# Fitting an antibody to a charged and nonpolar site on a PhnB-like protein

How can one binder satisfy acidic side chains, a nearby lysine and a loop rich in proline? That is the problem posed by this site on a bacterial PhnB-like domain-containing protein. Charged groups need partners to replace the water they lose on burial, while nonpolar surfaces need a close fit.

Target sequence: MAYDVPGAQSYDAGDKPVFVSVRGTDGDEITAYWKGLSQGATVVQDLAPAGWSPLYGMLKDRFGVTWVLDVTG

Starting antibody Fv: VH: QVQLQESGPGLVAPSQSLSITCTVSGFSLTKYNVNWVRQPPGKGLEWLGMISKKGSTSYNSALKSRLSISKDNSKSQVFLKMNSLHTDDTARYYCARLKNLAADYWGQGTTLTVSS VL: DIVLTQSPASLSASVGETVTITCRASGNIGYHLAWYQQKQGKSPQLLVYYALRLADGVPSRFSGSGSGTQYSLKINSLQPDDFGSYYCQHLYDSPYTFGGGTKLEIK

Structure prediction before any mutation:
């Protein structure tokens, strides 16, 4: 993980968060990844249907990595 | 066009074994999971088990000791085997394709009667 | 095992009415719920997946709603073709159990 700016507590102070995007056509695989990642995580947006995606969720894991999971469709 | 078709023995004696074949067309068993579901006469749907696209299986907790699901990807066939049949196993048996965590295509079902 | 309790078990309604069928889960299933229609003598047919999304070809008078443990299927302006049995199924954790069903009969 690389920062362009210091500290995650300062979103706009030059820190860039690490995002990992996991996309798939298989809802059961996406759900399994979500369940594993959500242990000890802060859920930003619960895994749920969205207007742009059949199933979409966002969480920040215990190491500070932000994950976006979605089913493509 | 996606199709599933079940074929089985129709009538079986108690204590014997059931073997039902689900033949699929219009999709690959390497890309979709397949469910087995049964429905006793006049009753609701009961999930029996699933085989994943990767070949892993899961089963109804109450029936697990008597069930086995397998497949042959090259023949486009999924197999349901159930041992130690009781008259309570009389039902219509369906296979169904899973997509988007739902059974989007179902076979017509095949009726099993367990009777002496 | 997550248990789904459907209600009502049966109901009668007239053409043109609006009905709602509910499905309560014994644990959080996170929108992993499907609704099926089964007409007498026929295989089940998918109506709703991911709790909220209509399957292709299903009329817009059908809708799914809910979250967590409480889900509903609503049918606006009932048509003669809508009478039959309805089932919910969760697909969150194995086993993927069904609700007990709701029989919708013409009044």
């Amino acid at each position: 993980m690389a920062y362009d700016v210091p500290g995650a507590q300062s979103y706009d102070a030059g820190d860039k968060p690490v995002f990992v995007s996991v996309r798939g056509t298989d809802g059961d695989e996406i759900t399994a990844y979500w369940k594993g990642l959500s242990q000890g995580a802060t859920v930003v947006q619960d895994l749920a249907p969205a207007g742009w995606s059949p199933l979409y969720g966002m969480l920040k894991d215990r190491f500070g990595v932000t994950w976006v999971l979605d089913v493509t469709g | 066009q996606v199709q599933l078709q079940e074929s089985g023995p129709g009538l079986v004696a108690p204590s014997q074994s059931l073997s039902i074949t689900c033949t699929v067309s219009g999709f690959s068993l390497t890309k979709y999971n397949v469910n087995w579901v049964r429905q006793p006469p006049g009753k609701g749907l009961e999930w029996l088990g699933m085989i994943s696209k990767k070949g892993s299986t899961s089963y109804n907790s109450a029936l697990k000791s008597r069930l086995s699901i397998s497949k042959d990807n090259s023949k486009s066939q999924v197999f349901l085997k159930m041992n130690s049949l009781h008259t309570d196993d009389t039902a219509r048996y369906y296979c169904a394709r899973l997509k988007n965590l739902a059974a989007d295509y179902w076979g017509q079902g095949t009726t099993l009667t367990v009777s002496s | 095992d997550i248990v789904l309790t459907q209600s009502p078990a049966s109901l009668s309604a007239s053409v043109g009415e609006t009905v709602t069928i509910t499905c309560r889960a014994s644990g959080n299933i996170g929108y992993h719920l499907a609704w099926y229609q089964q007409k007498q003598g026929k295989s089940p047919q998918l109506l709703v997946y991911y709790a909220l999304r209509l399957a292709d070809g299903v009329p817009s008078r059908f809708s799914g709603s809910g979250s967590g443990t409480q889900y509903s299927l609503k049918i606006n302006s009932l048509q003669p073709d809508d009478f039959g049995s309805y089932y919910c199924q969760h697909l969150y954790d194995s086993p993927y159990t069904f609700g007990g069903g709701t029989k919708l009969e013409i009044k």

Each chain is numbered sequentially, and antibody residues are marked heavy or light. All structures and binding outcomes here are computer predictions, not measurements.

At the start, heavy N33, K53 and K54 meet target D28, D26 and E29, respectively. Light Y92 and D93 engage target K35, while light Y31, Y50, L52 and R53 cover the target loop from A48 to P54. Each candidate is compared with the parent sequence, the best design so far.

## Heavy L98→Q and L101→Q, light R53→H

How do these swaps affect affinity for the target?

Prediction: Affinity increases greatly.

In CDR-H3, heavy L98 has no steady contact and heavy L101 only rests against target G27 and D28. Both glutamines hydrogen-bond to D28, and heavy Q101 also bonds to target T31 while retaining the packing. In CDR-L2, light H53 trades a bond to the target's A50 backbone for one to the P54 backbone and adds packing on P49. Polar partners plausibly suit the aspartate better than leucines, though no swap is isolated. All three carry forward.

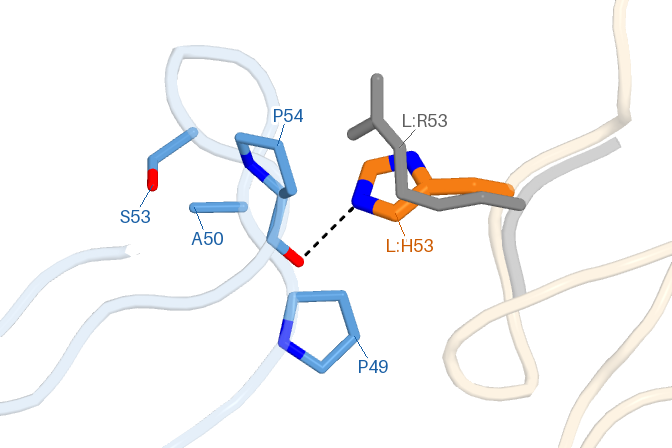
Light R53→H beside target P49, A50, S53 and P54, with the old side chain gray, the new one orange and the target blue. These views use one predicted model apiece and draw its polar contacts as dashes; a bond that most other predictions lack is treated as absent in the text.

## Heavy K99→R, light H32→Y, H53→R and Y92→E

Does this candidate make the association less stable?

Prediction: Yes, it becomes less stable.

Heavy R99 reaches the target's T25 backbone, light E92 forms a salt bridge with target K35, and light R53 resumes its original contacts. However, light Y32 lacks the histidine's hydrogen bond to target T31, and heavy N33 and Q101 lose theirs to target D28. These losses may outweigh the gains. The parent sequence stays.

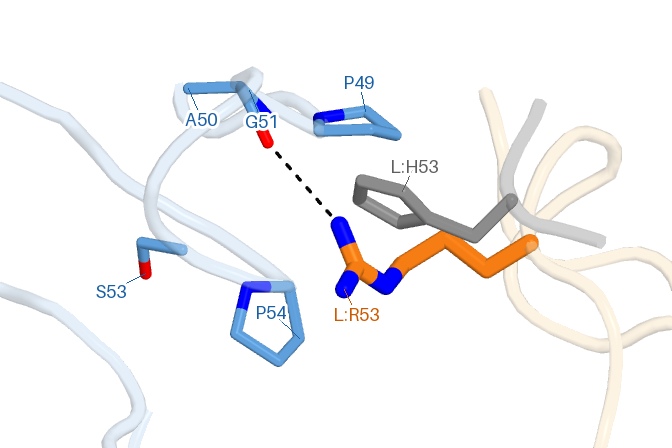
Light H53→R near target P49, A50, S53 and P54.

## Heavy N100→S, light L52→R, L91→F and Y92→E

Does this combination raise, lower or preserve binding?

Prediction: It lowers it sharply.

Heavy N100 and light L91 only graze the target, but light L52 lies against target P49 and light Y92 against T31 and K35. Putting charges at both packing positions could be costly. With no reliable bound structure, the cause remains open, and the swaps are dropped.

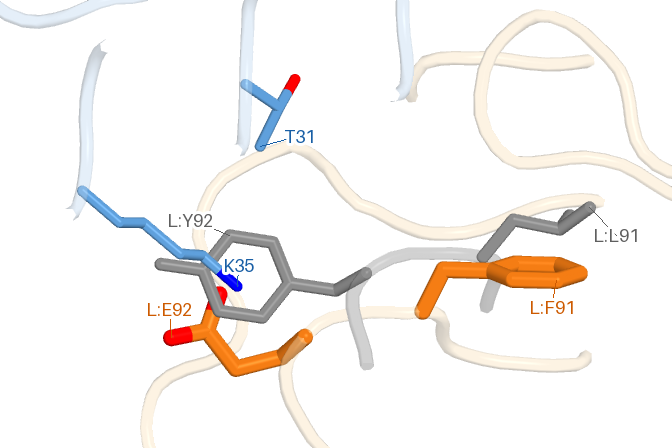
Light Y92→E and L91→F with target T31 and K35.

## Heavy Q101→G, light H53→R

For binding, is this pair an upgrade or a downgrade?

Prediction: Neither; a sideways move.

Glycine gives up the glutamine's side-chain contacts but bonds to target D28 through its backbone. Light R53 bonds to the backbone of target A50 and S53, and heavy K53 gains a salt bridge with target E29. These contacts may compensate for the missing glutamine. The parent sequence is retained.

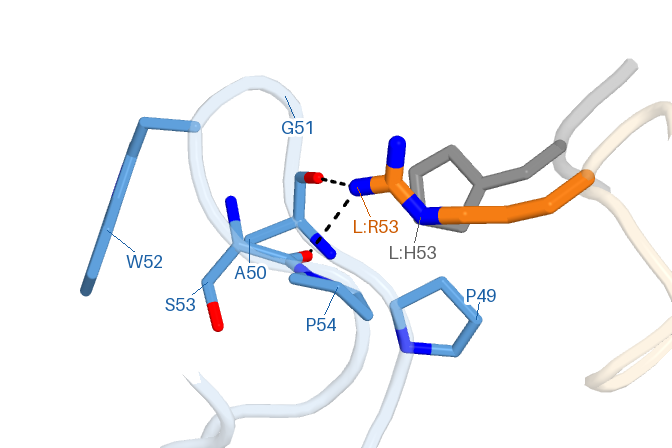
Light H53→R alongside the target loop from P49 to P54.

## Light Y96→N

Is the target bound less tightly after light Y96→N?

Prediction: No, about equally tightly.

This CDR-L3 tyrosine just brushes target D28, and the shorter asparagine makes no lasting contact. The ring apparently contributes little. With nothing gained, the parent sequence keeps its tyrosine.

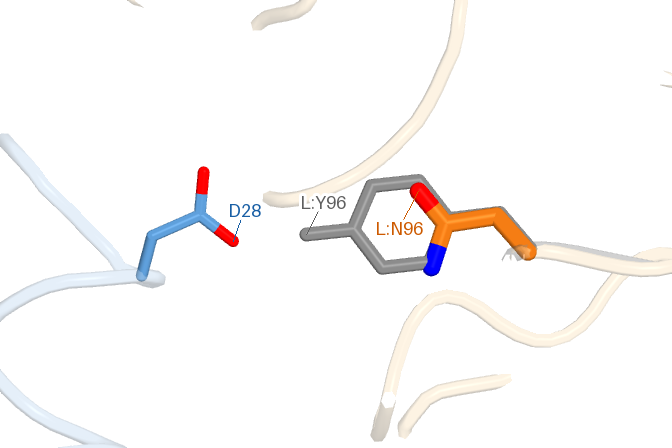
Light Y96→N near target D28.

## Light Y31→N, L52→F, Y92→N and Y96→L

Is binding enhanced by these light-chain swaps?

Prediction: No, it is greatly diminished.

The candidate removes the light Y31 ring from target A48 and P49, removes the light Y92 ring from target T31 and K35, and enlarges light L52 beside P49. Disturbed packing is a plausible cause, since light position 96 has already tolerated losing its ring. No dependable pose is available to check this, and nothing carries forward.

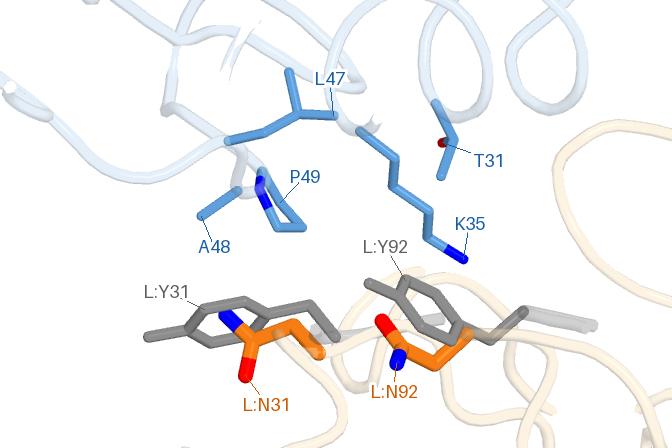
Light Y92→N and Y31→N with target T31, K35, A48 and P49.

## Heavy K54→S and Q101→K

What effect does this pair have on affinity?

Prediction: Affinity decreases greatly.

Heavy S54, in CDR-H2, loses the salt bridge to target E29, although heavy K53 picks one up. Heavy K101 forms a salt bridge with target D28 but gives up the glutamine's hydrogen bond to T31. A lysine may be costly to bury here, but the contacts alone do not explain so large a drop. The parent sequence stands.

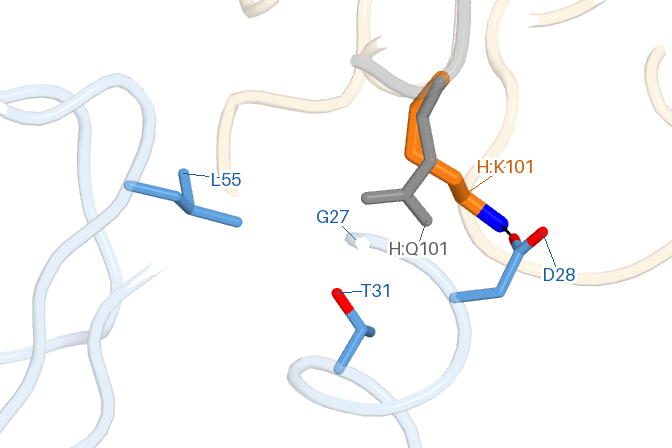
Heavy Q101→K among target G27, D28, T31 and L55.

## Heavy N100→E, light Y31→V, H32→R and D93→Q

Do these swaps destabilize the association?

Prediction: Yes, it becomes much less stable.

Three working contacts change together: light Y31 on target A48 and P49, light H32 on target T31, and the salt bridge from light D93 to target K35. Heavy E100 also adds negative charge near an acidic surface. Any of these could matter, and the model finds no convincing complex. The candidate is set aside.

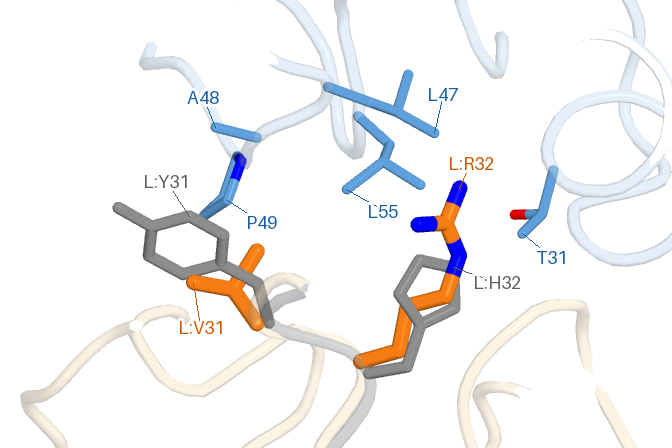
Light H32→R and Y31→V near target T31, A48, P49 and L55, with the variant laid onto the earlier design's pose.

## Heavy Q101→H, light Y50→R, L52→D and L91→F

Is binding raised, lowered or preserved in this candidate?

Prediction: It is lowered substantially.

In the parent sequence, light Y50 and L52 of CDR-L2 cover target P54, L55 and P49. Charged replacements probably suit that nonpolar patch poorly, and heavy Q101, a partner of target D28, is replaced too. The pose is too uncertain to separate these effects. None of the swaps is kept.

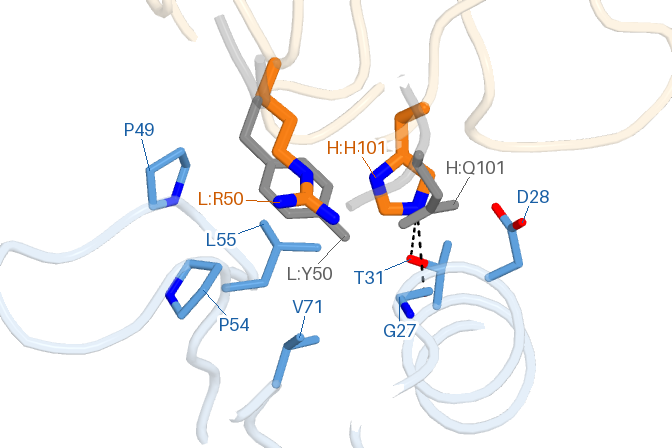
Heavy Q101→H and light Y50→R with target D28, T31, P54 and L55.

## Light Y50→M

Is light Y50→M an upgrade or a downgrade for binding?

Prediction: A large downgrade.

The tyrosine lies against target P54 and L55, and with methionine no trustworthy pose remains. Because this swap comes alone, it suggests that nonpolar character is not enough: a rigid ring may fit the proline better than a flexible chain. Tyrosine stays.

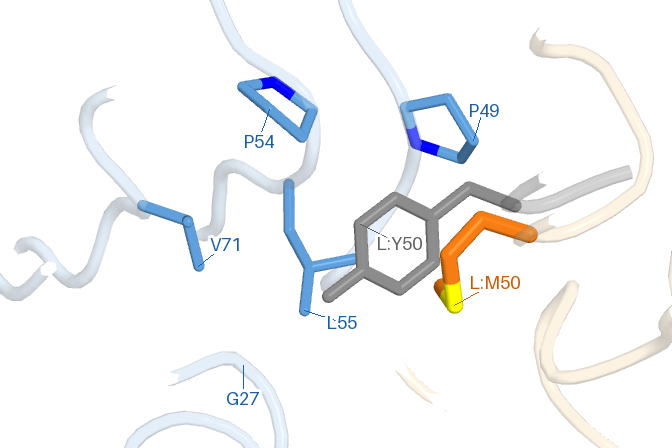
Light Y50→M near target P49, P54, L55 and V71.

## Light Y50→T

Does light Y50→T leave the target less tightly bound?

Prediction: Yes, less tightly.

Threonine still touches target P54 and L55 and adds a hydrogen bond to the P54 backbone, which may explain why it fares better than methionine. Meanwhile, light H53 loses its own bond to that backbone and its packing on target P49. The small side chain seems only a partial substitute for the ring, so the parent sequence holds.

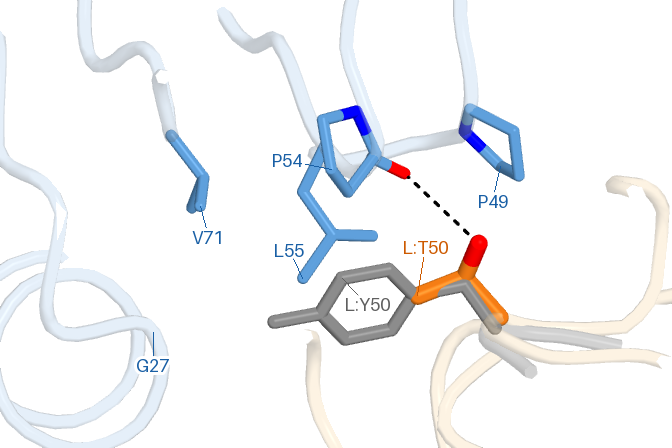
Light Y50→T near target P49, P54, L55 and V71.

## Heavy N100→R

Does heavy N100→R enhance binding?

Prediction: Yes, binding is enhanced.

This CDR-H3 asparagine only skims target P54 and V71. The longer arginine hydrogen-bonds to the backbone of G73, the target's last residue. Its reach probably helps, and its charge may suit the generally acidic site. This single swap enters the parent sequence.

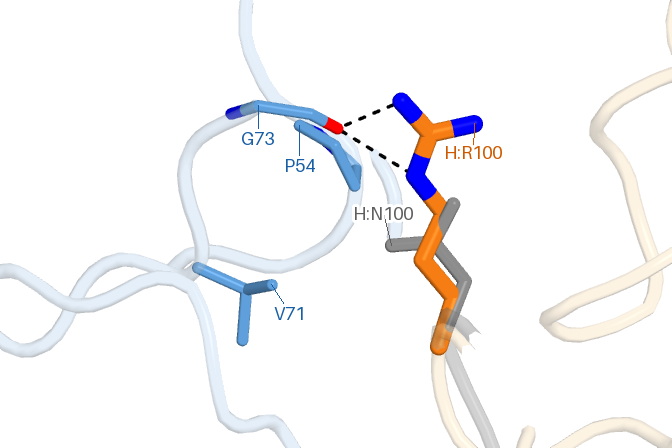
Heavy N100→R with target P54, V71 and G73.

## Heavy M50→K, K54→S and S56→T, light Y96→K

How does affinity respond to these swaps?

Prediction: Affinity increases.

Heavy M50 in CDR-H2 and light Y96 in CDR-L3 offer the target little, whereas both lysines form salt bridges with target D28. Heavy N33 shifts from D28 to target D26, which heavy K53 releases. Heavy S54 gives up target E29, and heavy T56 makes no steady contact.

Charge pairing at D28 is the likeliest benefit, though neither lysine is tested alone. The tolerance of heavy S54 here also hints that heavy K101 caused the earlier drop. All four swaps carry forward.

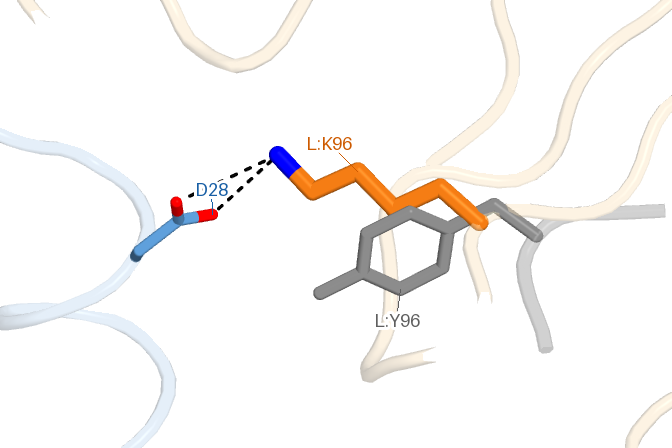
Light Y96→K beside target D28.

## Heavy Q98→E and Q101→L

Is the association less stable with this pair?

Prediction: Yes, far less stable.

Heavy E98 replaces a hydrogen-bond donor with a negative charge close to target D26 and D28. Heavy L101 retains the packing but cannot make the glutamine's bonds to target G27, D28 and T31. Repulsion and lost bonds probably both contribute. The glutamines remain in the parent sequence.

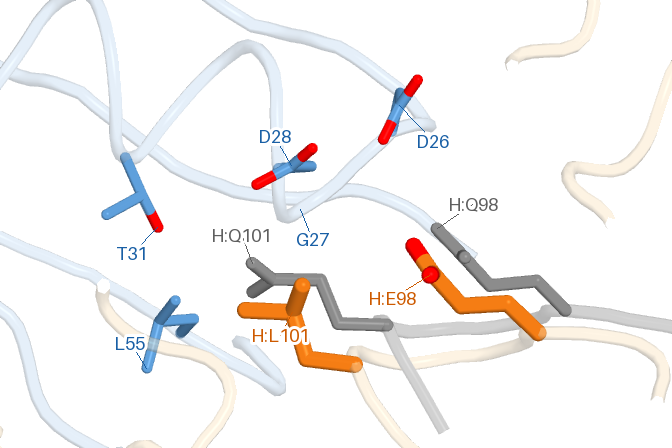
Heavy Q101→L and Q98→E near target D26, G27, D28 and T31.

## Heavy N33→S and R100→Y, light Y49→R and Y50→F

Do these swaps raise, lower or preserve binding?

Prediction: They lower it markedly.

They replace the partners of target D26 and G73, heavy N33 and R100. They also put a charge at light framework position 49, near target P54, and remove the hydroxyl of light Y50. No credible pose emerges, so this says little about phenylalanine on its own. The parent sequence is unchanged.

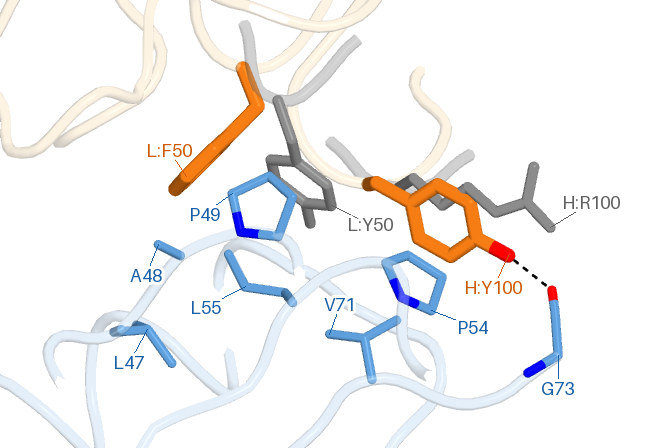
Heavy R100→Y and light Y50→F with target P49, P54, L55 and G73.

## Light L91→T and Y92→D

Is this CDR-L3 pair an upgrade or a downgrade for binding?

Prediction: An upgrade.

Light D92 exchanges the tyrosine's packing and backbone bond for a salt bridge with target K35. Light T91, like the leucine, hardly meets target D28. Heavy N33 regains its bond to D28, although light D93 now sits near that like charge.

The salt bridge may drive the gain, but it is not isolated, and glutamate here appeared in losing candidates alongside other swaps. Both changes carry forward.

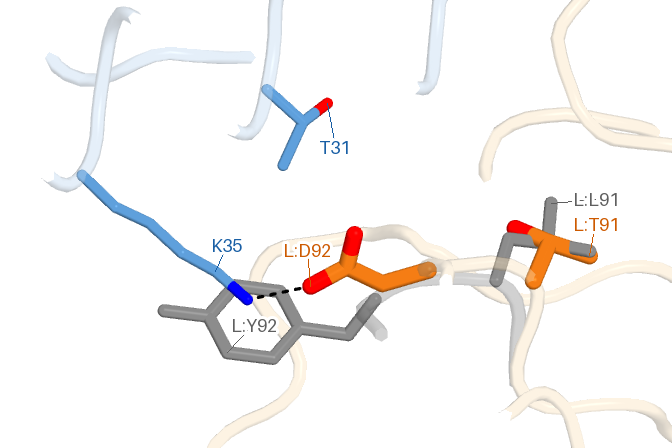
Light Y92→D and L91→T with target T31 and K35.

## Heavy R100→N, light H32→P and H53→R

Is the target held less tightly after these swaps?

Prediction: Yes, much less tightly.

Heavy N100 leaves target G73 for D26 and G27. Light P32, in CDR-L1, cannot donate a hydrogen bond and loses target T31, while light R53 retains only its packing on target P54. The pose shifts, breaking the links from heavy N33 and K50 to target D28. The damage thus appears to spread beyond the swapped positions, and the candidate is dropped.

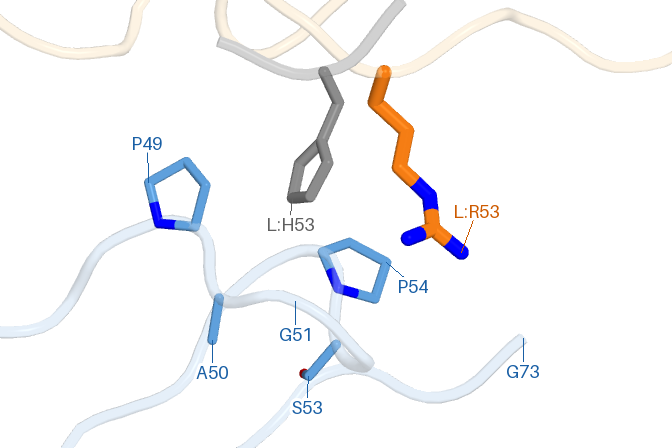
Light H53→R with target P49, S53, P54 and G73.

## Light H32→Y, Y49→F and D92→R

Is binding enhanced in this candidate?

Prediction: No, it is strongly diminished.

Light Y32 maintains the bond to target T31 and adds packing on L55, while light F49 remains peripheral. Light R92 rests on T31 but loses the salt bridge to target K35, and heavy N33 loses target D26. Charge reversal is the leading suspect, though tyrosine at light 32 also featured in an earlier loss. The parent sequence stays.

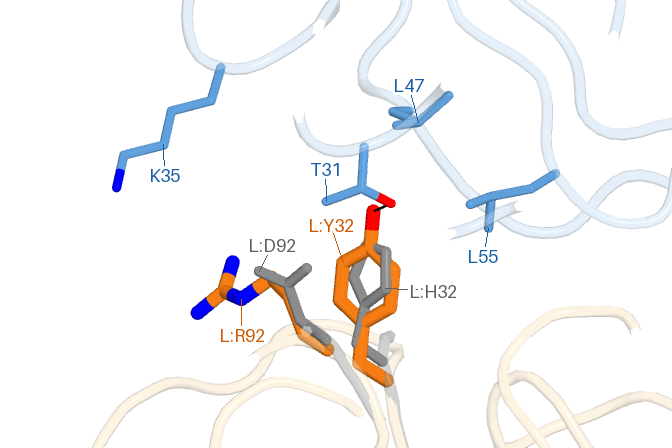
Light H32→Y and D92→R near target T31, K35, L47 and L55.

## What does this target want from a binder?

The best design is the one completed by light L91→T and Y92→D. It has a confidently modelled interface and is predicted to bind far better than the start.

Final sequence: VH: QVQLQESGPGLVAPSQSLSITCTVSGFSLTKYNVNWVRQPPGKGLEWLGKISKSGTTSYNSALKSRLSISKDNSKSQVFLKMNSLHTDDTARYYCARQKRQAADYWGQGTTLTVSS VL: DIVLTQSPASLSASVGETVTITCRASGNIGYHLAWYQQKQGKSPQLLVYYALHLADGVPSRFSGSGSGTQYSLKINSLQPDDFGSYYCQHTDDSPKTFGGGTKLEIK

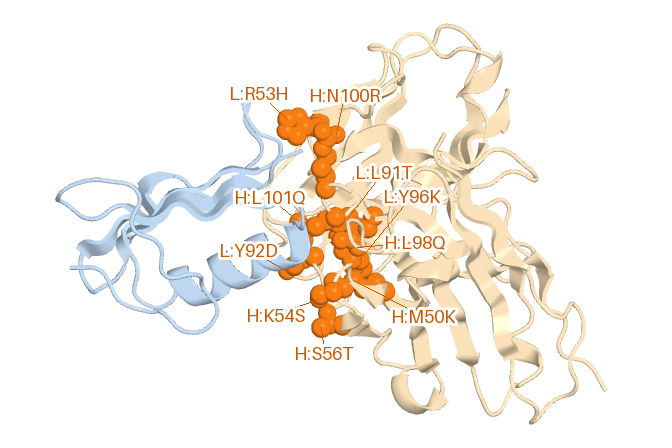
The final complex, with the target pale blue, the binder pale orange and side chains that differ from the start shown as orange spheres.

The predictions favor surrounding target D28 with hydrogen-bond donors and well-placed positive charges: heavy N33, Q98 and Q101, with lysines at heavy 50 and light 96. They also favor a long arginine at heavy 100 reaching target G73, histidine at light 32 against target T31, and aspartate at light 92 facing target K35.

Over the target's proline-rich loop, they favor close packing from light Y31, Y50, L52 and H53, with the clearest evidence for tyrosine at light 50.

They disfavor methionine or threonine at light 50. Judging from combined swaps, they also argue against an acid at heavy 98, lysine at heavy 101, arginine at light 92, proline at light 32 and charges at light 50 or 52. A new salt bridge alone is no guarantee of better predicted binding; its position and the contacts it displaces appear to matter too.